Mutating an antibody Fv against a Planctomycetota cupin

This site on a cupin from Planctomycetota poses a mixed chemical problem. Its strands present hydrophobic side chains, while its loops offer small polar residues, lysines and exposed backbone. A binder has to cover the greasy surface without stranding polar groups away from water.

Target sequence: MLSRTIYQDDQVKAVIFGFGQGQELSEHTASKPAMLFFVKGEASVGLGDDKKDAQAGSWVHMPAGLKHSIKAKTPVVMLLTLLK

Starting Fv: VH: DVQLQESGPSLVKPSQTLSLTCSVTGDSVARGMWSWIRKFPGNRLEYMGYVYNKGEPDYNPSLKSRISITRDTSKNQYYLDLNSVTTEDTATYYCANYDLEYWGQGTLVTVSA VL: DIVLTQSPATLSVTPGNSVSLSCRASQSVAFYLHWYQQKSHESPRLLIKFLDERASGIPSRFSGSGSGTDFTLSINSVETEDFGMYFCQQTATLTHTFGGGTKLEIK

Backbone model:
């Protein structure tokens, strides 16, 4: 799993993630809201007690404090936008 | 300006409950996420857990049977309770916000007979 | 748990020289890596959050870099107030963990 910051300022941080098949970002949370946008591939997304399938074009909003996780089913490219 | 300050006993006997208070000024414990961290002799830091206004508190699994983190919004304070302490719980205890931007001064708690 | 290994354990430097402190994660933590300074008898101070973002009031001589599992805190032109302990921390997984620290001391 790789990540790269592609933009940041005082209001937002944008990070591209690359996952190999089966790689995951384990359950965690953030103090600020965030959004995920899936550019390529398929993943399972944990959102609190819910689990949802994501694919290219899927967009996910995560309010502050929501525990979340991502597990790639295929190779995945995902954009994370973290608000400040 | 956000400030946090720990208070509580500096000496606790084994098998008792360690209870600490964090007093917060410049922000409200009614919002956001608020943490406890401890530093053992030998410079090892351990994240203990947090309390959150919109969800359940979350605890380090190694402590979850013994730890409780709670808050009192009317006093703008939050608390650490650690049950059944042993000498291995001797540490400096810090309160801090979730992002660890603001820390209290720390309070040394010694667990000794 | 994610283990963070900091090296070296102690780093001796003459003020004015530049140094790099290493933090290696047992698995990828993406950009969820943070750096703290702790001087004797003080609370930890946040230096760098989210890989490369300086916290408020932190001098530009401090910078963070790396990716995935290998991370570096760089201090250009070390000043006498910079001596102390430095810790990395990951928040990629809820059992947040800290590295064992690097002591920066005067040579």
């Amino acid at each position: 799993m790789l990540s790269r910051t592609i933009y940041q300022d005082d209001q937002v941080k944008a990070v591209i993630f690359g996952f190999g098949q089966g790689q995951e970002l384990s359950e965690h949370t953030a103090s600020k809201p965030a959004m995920l946008f899936f550019v390529k591939g398929e993943a399972s997304v944990g959102l609190g007690d819910d689990k949802k399938d994501a694919q290219a074009g899927s967009w996910v909003h995560m309010p502050a404090g929501l525990k979340h996780s991502i597990k790639a089913k295929t190779p995945v490219v995902m954009l994370l936008t973290l608000l400040k | 300006d956000v400030q946090l300050q720990e208070s509580g006993p500096s000496l606790v006997k084994p098998s008792q409950t360690l209870s600490l208070t964090c007093s917060v000024t410049g922000d409200s414990v009614a919002r956001g996420m608020w943490s406890w961290i401890r530093k053992f002799p030998g410079n090892r830091l351990e994240y203990m857990g947090y309390v959150y206004n919109k969800g359940e508190p979350d605890y380090n699994p190694s402590l979850k049977s013994r730890i409780s983190i709670t808050r009192d919004t009317s006093k703008n304070q939050y608390y650490l309770d650690l049950n059944s302490v042993t000498t291995e719980d001797t540490a400096t205890y810090y309160c801090a916000n979730y992002d660890l931007e603001y820390w209290g001064q720390g309070t040394l708690v010694t667990v000794s007979a | 748990d994610i283990v963070l290994t900091q090296s070296p354990a102690t780093l001796s430097v003459t003020p004015g020289n530049s140094v790099s402190l290493s933090c290696r994660a047992s698995q990828s933590v993406a950009f969820y890596l943070h750096w703290y300074q702790q001087k004797s008898h003080e609370s930890p101070r946040l230096l760098i959050k989210f890989l490369d973002e300086r916290a408020s009031g932190i001098p530009s001589r401090f910078s963070g870099s790396g990716s995935g599992t290998d991370f570096t805190l760089s201090i250009n032109s070390v000043e006498t107030e910079d001596f102390g302990m430095y810790f990395c921390q990951q928040t990629a997984t809820l059992t947040h963990t800290f590295g064992g620290g690097t002591k920066l001391e005067i040579k």

All structures and outcomes here come from computation, not from experiment. Numbering is sequential along each chain. Binder residues are labelled heavy-chain or light-chain, and unlabelled residues belong to the target. Each variant is compared with the template, the best design so far.

1. Heavy-chain p.Met33Val / light-chain p.Phe50Trp. The methionine rests against Ser31 and Gly65; the phenylalanine touches Lys13 and Leu82, with a backbone hydrogen bond to Lys13. The variant is a far poorer predicted binder. Tryptophan preserves the old contacts, but valine makes no steady ones, and a new hydrogen bond from heavy-chain Tyr98 to Thr29 does not compensate. Valine's shorter reach is a plausible cause, though neither mutation is isolated.

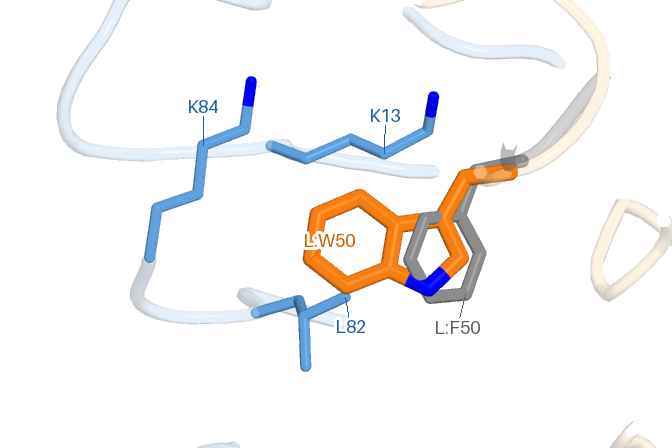
Light-chain p.Phe50Trp, with the old side chain gray, the new one orange, and target Lys13, Leu82 and Lys84 blue. The close-ups each come from a single predicted structure, whose polar contacts are dashed; the text counts only contacts that most of the models share.

2. Light-chain p.Phe31Tyr/p.Tyr32Phe. The phenylalanine lies against Lys13, Val15, Phe17 and Leu80, its backbone bonded to Ser3; the tyrosine touches Phe17, Leu25 and His28. The swap underperforms in silico. The new tyrosine keeps the packing but loses the Ser3 bond, the new phenylalanine retains only His28, and light-chain Phe50 stops packing against Lys13. Moving the hydroxyl may reseat CDR-L1.

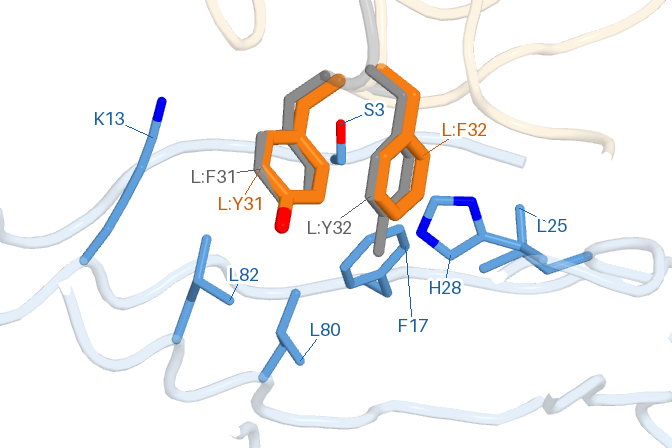
Light-chain p.Phe31Tyr/p.Tyr32Phe with target Ser3, Lys13, Phe17, Leu25, His28 and Leu80.

3. Light-chain p.Leu51Glu/p.Thr93Ser. The CDR-L2 leucine has no steady target contact, while the CDR-L3 threonine leans on Ser26. The pair is predicted to boost binding and joins the template. Glutamate also finds no steady partner, and serine only grazes Ser26, Glu27 and His28. Added negative charge might suit the site's lysines, but the contacts do not explain the gain.

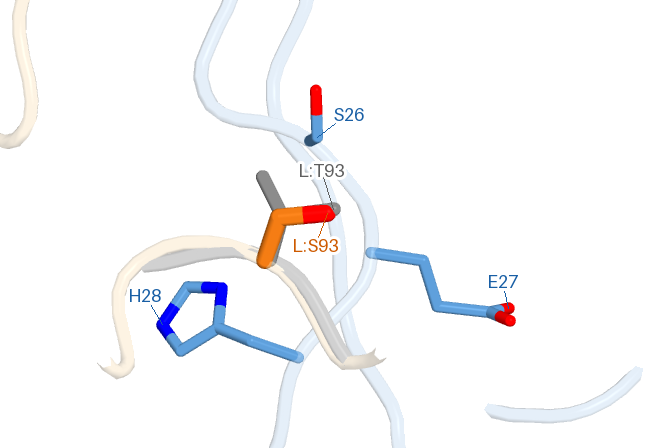
Light-chain p.Thr93Ser beside target Ser26, Glu27 and His28.

4. Heavy-chain p.Tyr52Leu / light-chain p.Phe50Ile. The tyrosine hydrogen-bonds to the Ala64 backbone and covers Gly65; the phenylalanine meets Lys13 and Leu82. Together the mutations are predicted to destabilize the complex greatly. Leucine merely brushes Thr29 and Gly65, while isoleucine gains a backbone bond to Lys13 but loses Leu82. Heavy-chain Tyr98 bonds to the Thr29 backbone, but CDR-L1 loses its bonds to Met1 and Ser3. These smaller aliphatic side chains probably lack the rings' reach.

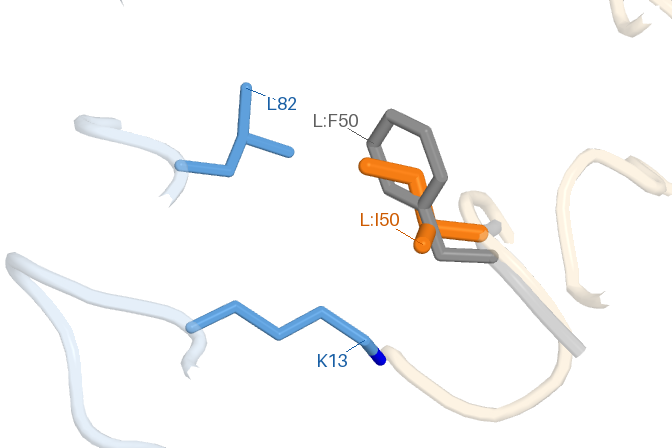
Light-chain p.Phe50Ile with target Lys13 and Leu82.

5. Light-chain p.Tyr32Phe. In this template the tyrosine contacts Phe17, Leu25 and His28, and hydrogen-bonds to the histidine. Removing its hydroxyl is predicted to be harmful. The ring keeps only Leu25, and neighbouring light-chain Phe31 loses its backbone bond to Ser3. The hydroxyl likely helps position both ring and loop.

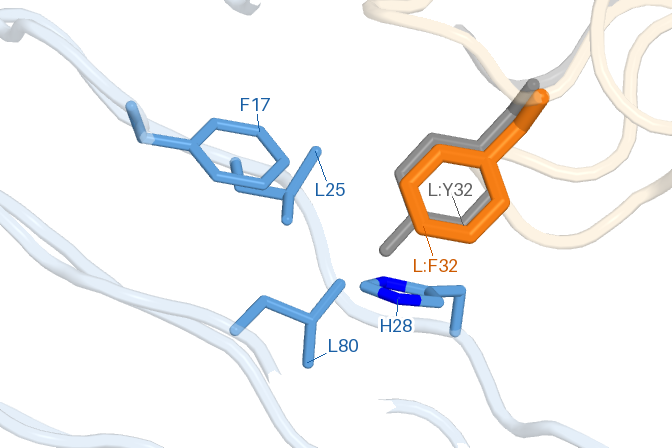
Light-chain p.Tyr32Phe with target Phe17, Leu25, His28 and Leu80.

6. Light-chain p.Phe31Lys. The ring sits on Lys13, Val15, Phe17 and Leu80, with the backbone bonded to Ser3. This variant underperforms badly in silico. The lysine cannot be placed reliably, so its contacts are uncertain. A positive charge probably fits poorly on a hydrophobic patch beside another lysine.

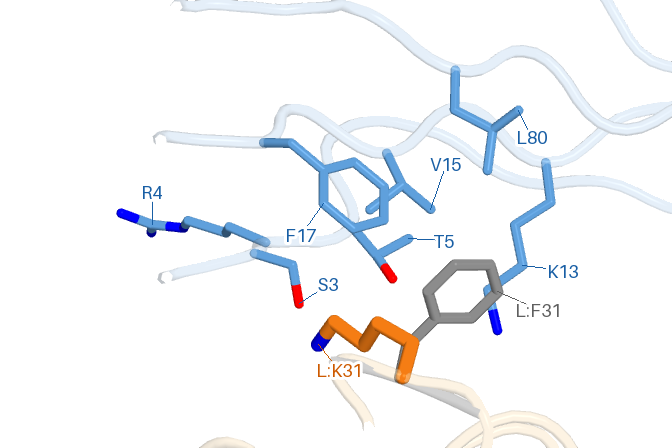
Light-chain p.Phe31Lys with target Ser3, Lys13, Val15, Phe17 and Leu80.

7. Heavy-chain p.Ser28Leu / light-chain p.Thr91Ser. The CDR-H1 serine makes no lasting contact, and the CDR-L3 threonine just brushes His28. The variant is a better predicted binder and becomes the template. Leucine likewise has no steady partner, and the new serine still skims His28. The contacts offer no explanation, and neither mutation can be credited alone.

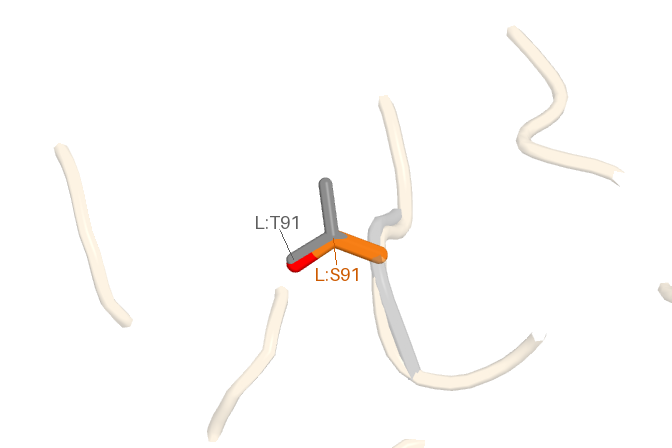
Light-chain p.Thr91Ser, with no target residue near enough to draw.

8. Light-chain p.His96Leu. This CDR-L3 histidine has no consistent contact with the target. The mutation is predicted to stabilize the complex and is carried forward. Leucine makes no steady contact either, so the effect may be indirect, perhaps through better packing beneath the binding loops.

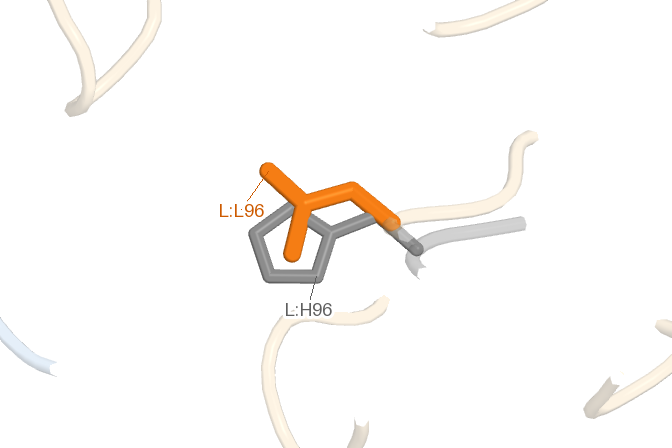
Light-chain p.His96Leu, with no target residue within drawing range.

9. Light-chain p.Phe31Ser. The phenylalanine still covers Lys13, Val15, Phe17 and Leu80 and bonds through its backbone to Ser3. The mutation is predicted to diminish binding sharply. Serine only grazes Ser3, and light-chain Glu53 trades its Lys84 salt bridge for a hydrogen bond to Gln8. Taken with the lysine result, this suggests that the patch needs a large nonpolar cover.

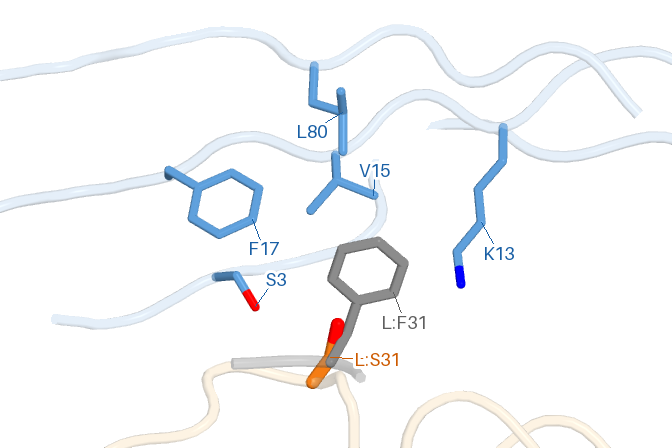
Light-chain p.Phe31Ser with target Ser3, Lys13, Val15, Phe17 and Leu80.

10. Heavy-chain p.Tyr52Asp/p.Tyr98Gln. The first tyrosine lies over Ala64 and Gly65 and bonds to the Ala64 backbone; the second, in CDR-H3, rests on Thr29. The result is a much poorer predicted binder. Aspartate has no steady contact, and glutamine scarcely reaches Thr29. Broad rings likely suit these small loop residues, though each mutation's share is unknown.

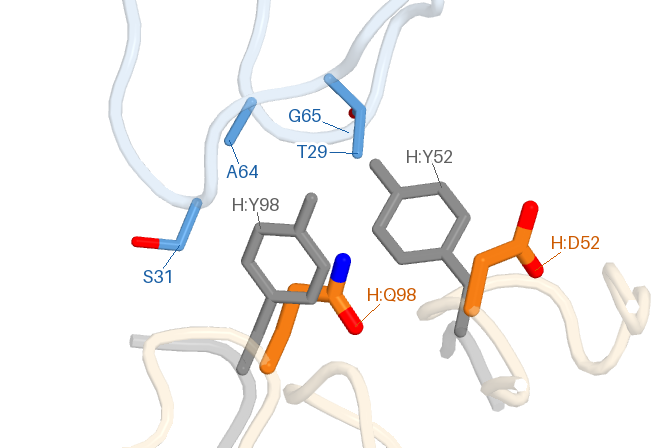
Heavy-chain p.Tyr52Asp/p.Tyr98Gln with target Thr29, Ser31, Ala64 and Gly65.

11. Light-chain p.Ala30Met. The CDR-L1 alanine touches Phe17. Enlarging it is predicted to be very harmful. Methionine reaches Met1, Leu2 and Ser3 as well as Phe17, but the hydrogen bonds from light-chain Ser28 to Met1 and light-chain Phe31 to Ser3 disappear. The extra bulk seems to displace the loop, costing more than the added packing returns.

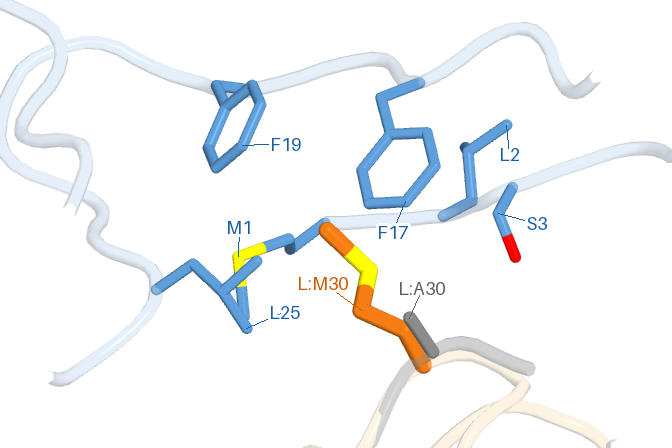
Light-chain p.Ala30Met with target Met1, Leu2, Ser3 and Phe17.

12. Light-chain p.Ser93Asn. The serine lightly touches Ser26, Glu27 and His28. In silico, the variant underperforms the template. Asparagine settles against Ser26, as the original threonine does. A smaller side chain may suit this spot, next to the backbone pairing of light-chain Leu94 with Glu27.

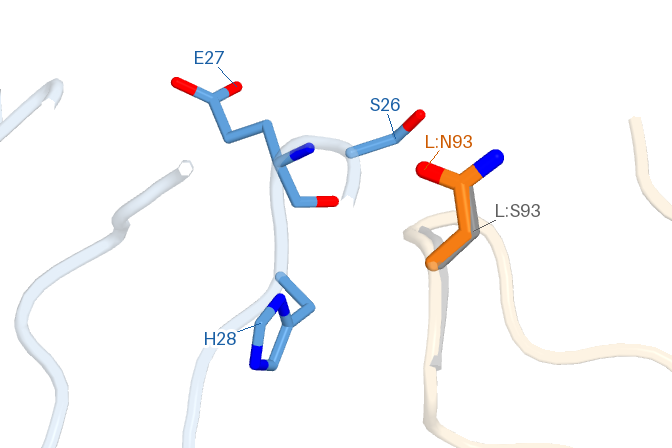
Light-chain p.Ser93Asn beside target Ser26, Glu27 and His28.

13. Heavy-chain p.Tyr50Phe / light-chain p.Tyr32His. In the current template these tyrosines contact Thr29 and Leu25, respectively. The pair is predicted to destabilize the complex severely. Phenylalanine keeps Thr29, but histidine only brushes His28. Heavy-chain Tyr52 exchanges its Ala64 bond for contacts with Thr29 and Lys67, heavy-chain Asp58 stops packing against Lys67, and light-chain Ser28 loses its Met1 bond. Both chains appear to shift, and either mutation could be responsible.

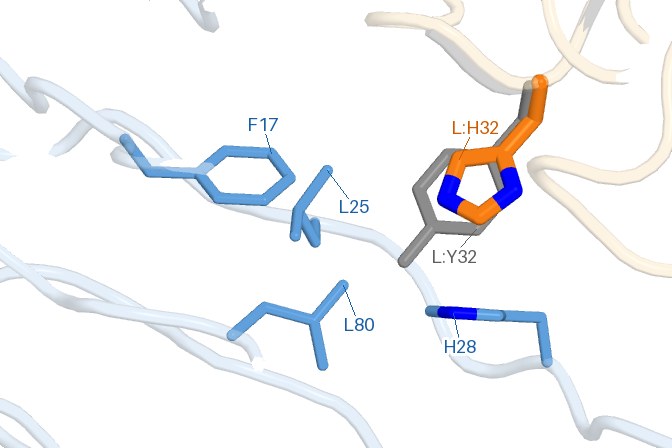
Light-chain p.Tyr32His with target Phe17, Leu25, His28 and Leu80.

14. Light-chain p.Asp52Gln/p.Ala92Thr. The aspartate now only skims Gln8 and Lys13, and the alanine skims Leu25 through His28. These mutations are predicted to diminish binding greatly. Glutamine has no steady contact, while threonine makes a backbone bond to His28. Light-chain Phe31 moves from Leu80 to Leu82, and the Met1 hydrogen bond and Lys84 salt bridge are lost. Less negative charge near the lysines, or crowding by the branched threonine, could account for this.

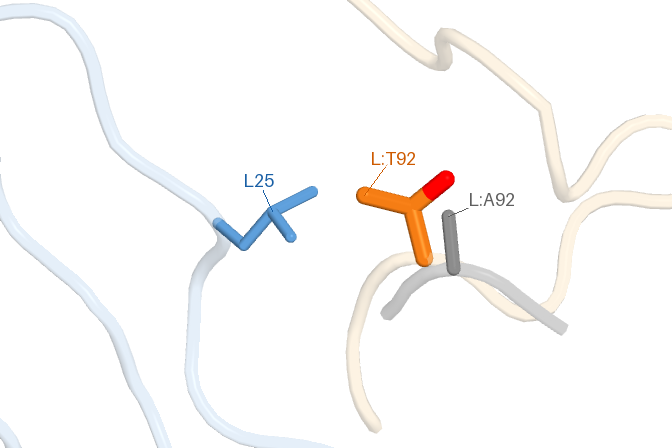
Light-chain p.Ala92Thr beside target Leu25.

15. Heavy-chain p.Tyr50Asp / light-chain p.Tyr32Phe. The tyrosines rest on Thr29 and Leu25, respectively. The combination is predicted to be strongly harmful. Aspartate loses Thr29, and phenylalanine only grazes Phe17, Leu25 and His28. The Ala64 and Met1 hydrogen bonds vanish, as in variant 13. The penalty exceeds that of the light-chain mutation alone in variant 5, hinting that aspartate adds a cost, although the templates differ.

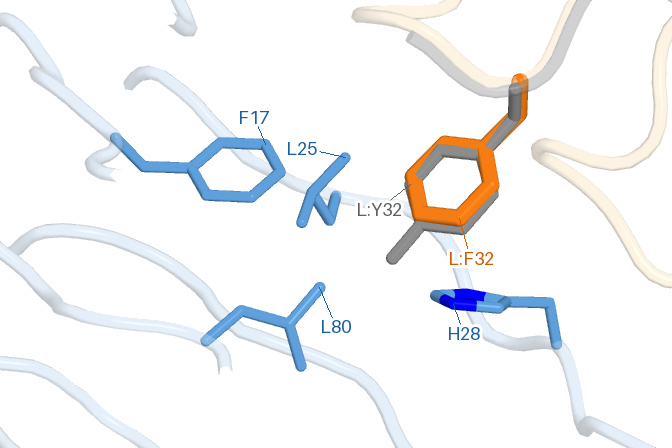
Light-chain p.Tyr32Phe among target Phe17, Leu25, His28 and Leu80.

The best design overall is variant 8, which carries heavy-chain p.Ser28Leu and light-chain p.Leu51Glu/p.Thr91Ser/p.Thr93Ser/p.His96Leu. It is a far better predicted binder than the starting Fv, and its interface is modelled with confidence.

Final Fv: VH: DVQLQESGPSLVKPSQTLSLTCSVTGDLVARGMWSWIRKFPGNRLEYMGYVYNKGEPDYNPSLKSRISITRDTSKNQYYLDLNSVTTEDTATYYCANYDLEYWGQGTLVTVSA VL: DIVLTQSPATLSVTPGNSVSLSCRASQSVAFYLHWYQQKSHESPRLLIKFEDERASGIPSRFSGSGSGTDFTLSINSVETEDFGMYFCQQSASLTLTFGGGTKLEIK

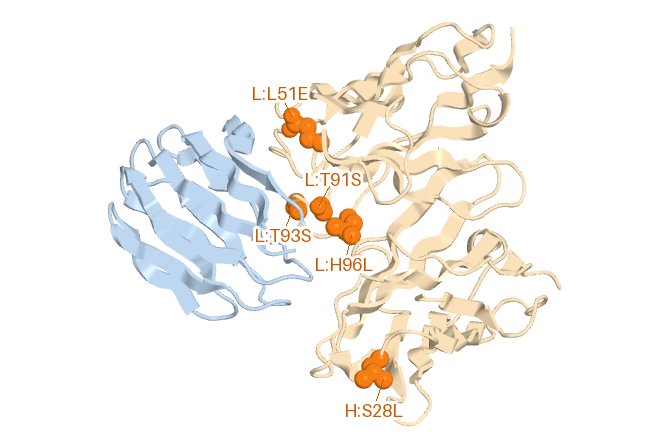
The final complex, with the target pale blue, the binder pale orange and the side chains that differ from the start as orange spheres.

Against this target, the predictions favor a large nonpolar ring at light-chain 31, covering Lys13, Val15, Phe17 and Leu80. They prefer it flanked by a small residue at light-chain 30 and tyrosine at light-chain 32, with the CDR-L1 hydrogen bonds to Met1 and Ser3 intact. They also favor keeping heavy-chain Met33 and the tyrosines at heavy-chain 50, 52 and 98 against the Thr29 and Gly65 loops, and light-chain Phe50 against Leu82, though that evidence comes only from paired mutations.

In the final model, light-chain Glu53 forms salt bridges with Lys13 and Lys84, and heavy-chain Asp58 with Lys67. Heavy-chain Asp99 bonds to Ser31, and light-chain Leu94 pairs its backbone with Glu27. None of these is tested by mutation.

The predicted gains come from positions with little direct contact, in variants bringing serines to light-chain 91 and 93, glutamate to light-chain 51, and leucines to heavy-chain 28 and light-chain 96; only the last is tested alone. The predictions favor such peripheral tuning and disfavor replacing the contact rings with small or charged residues, or adding bulk that gains contacts at the expense of existing hydrogen bonds.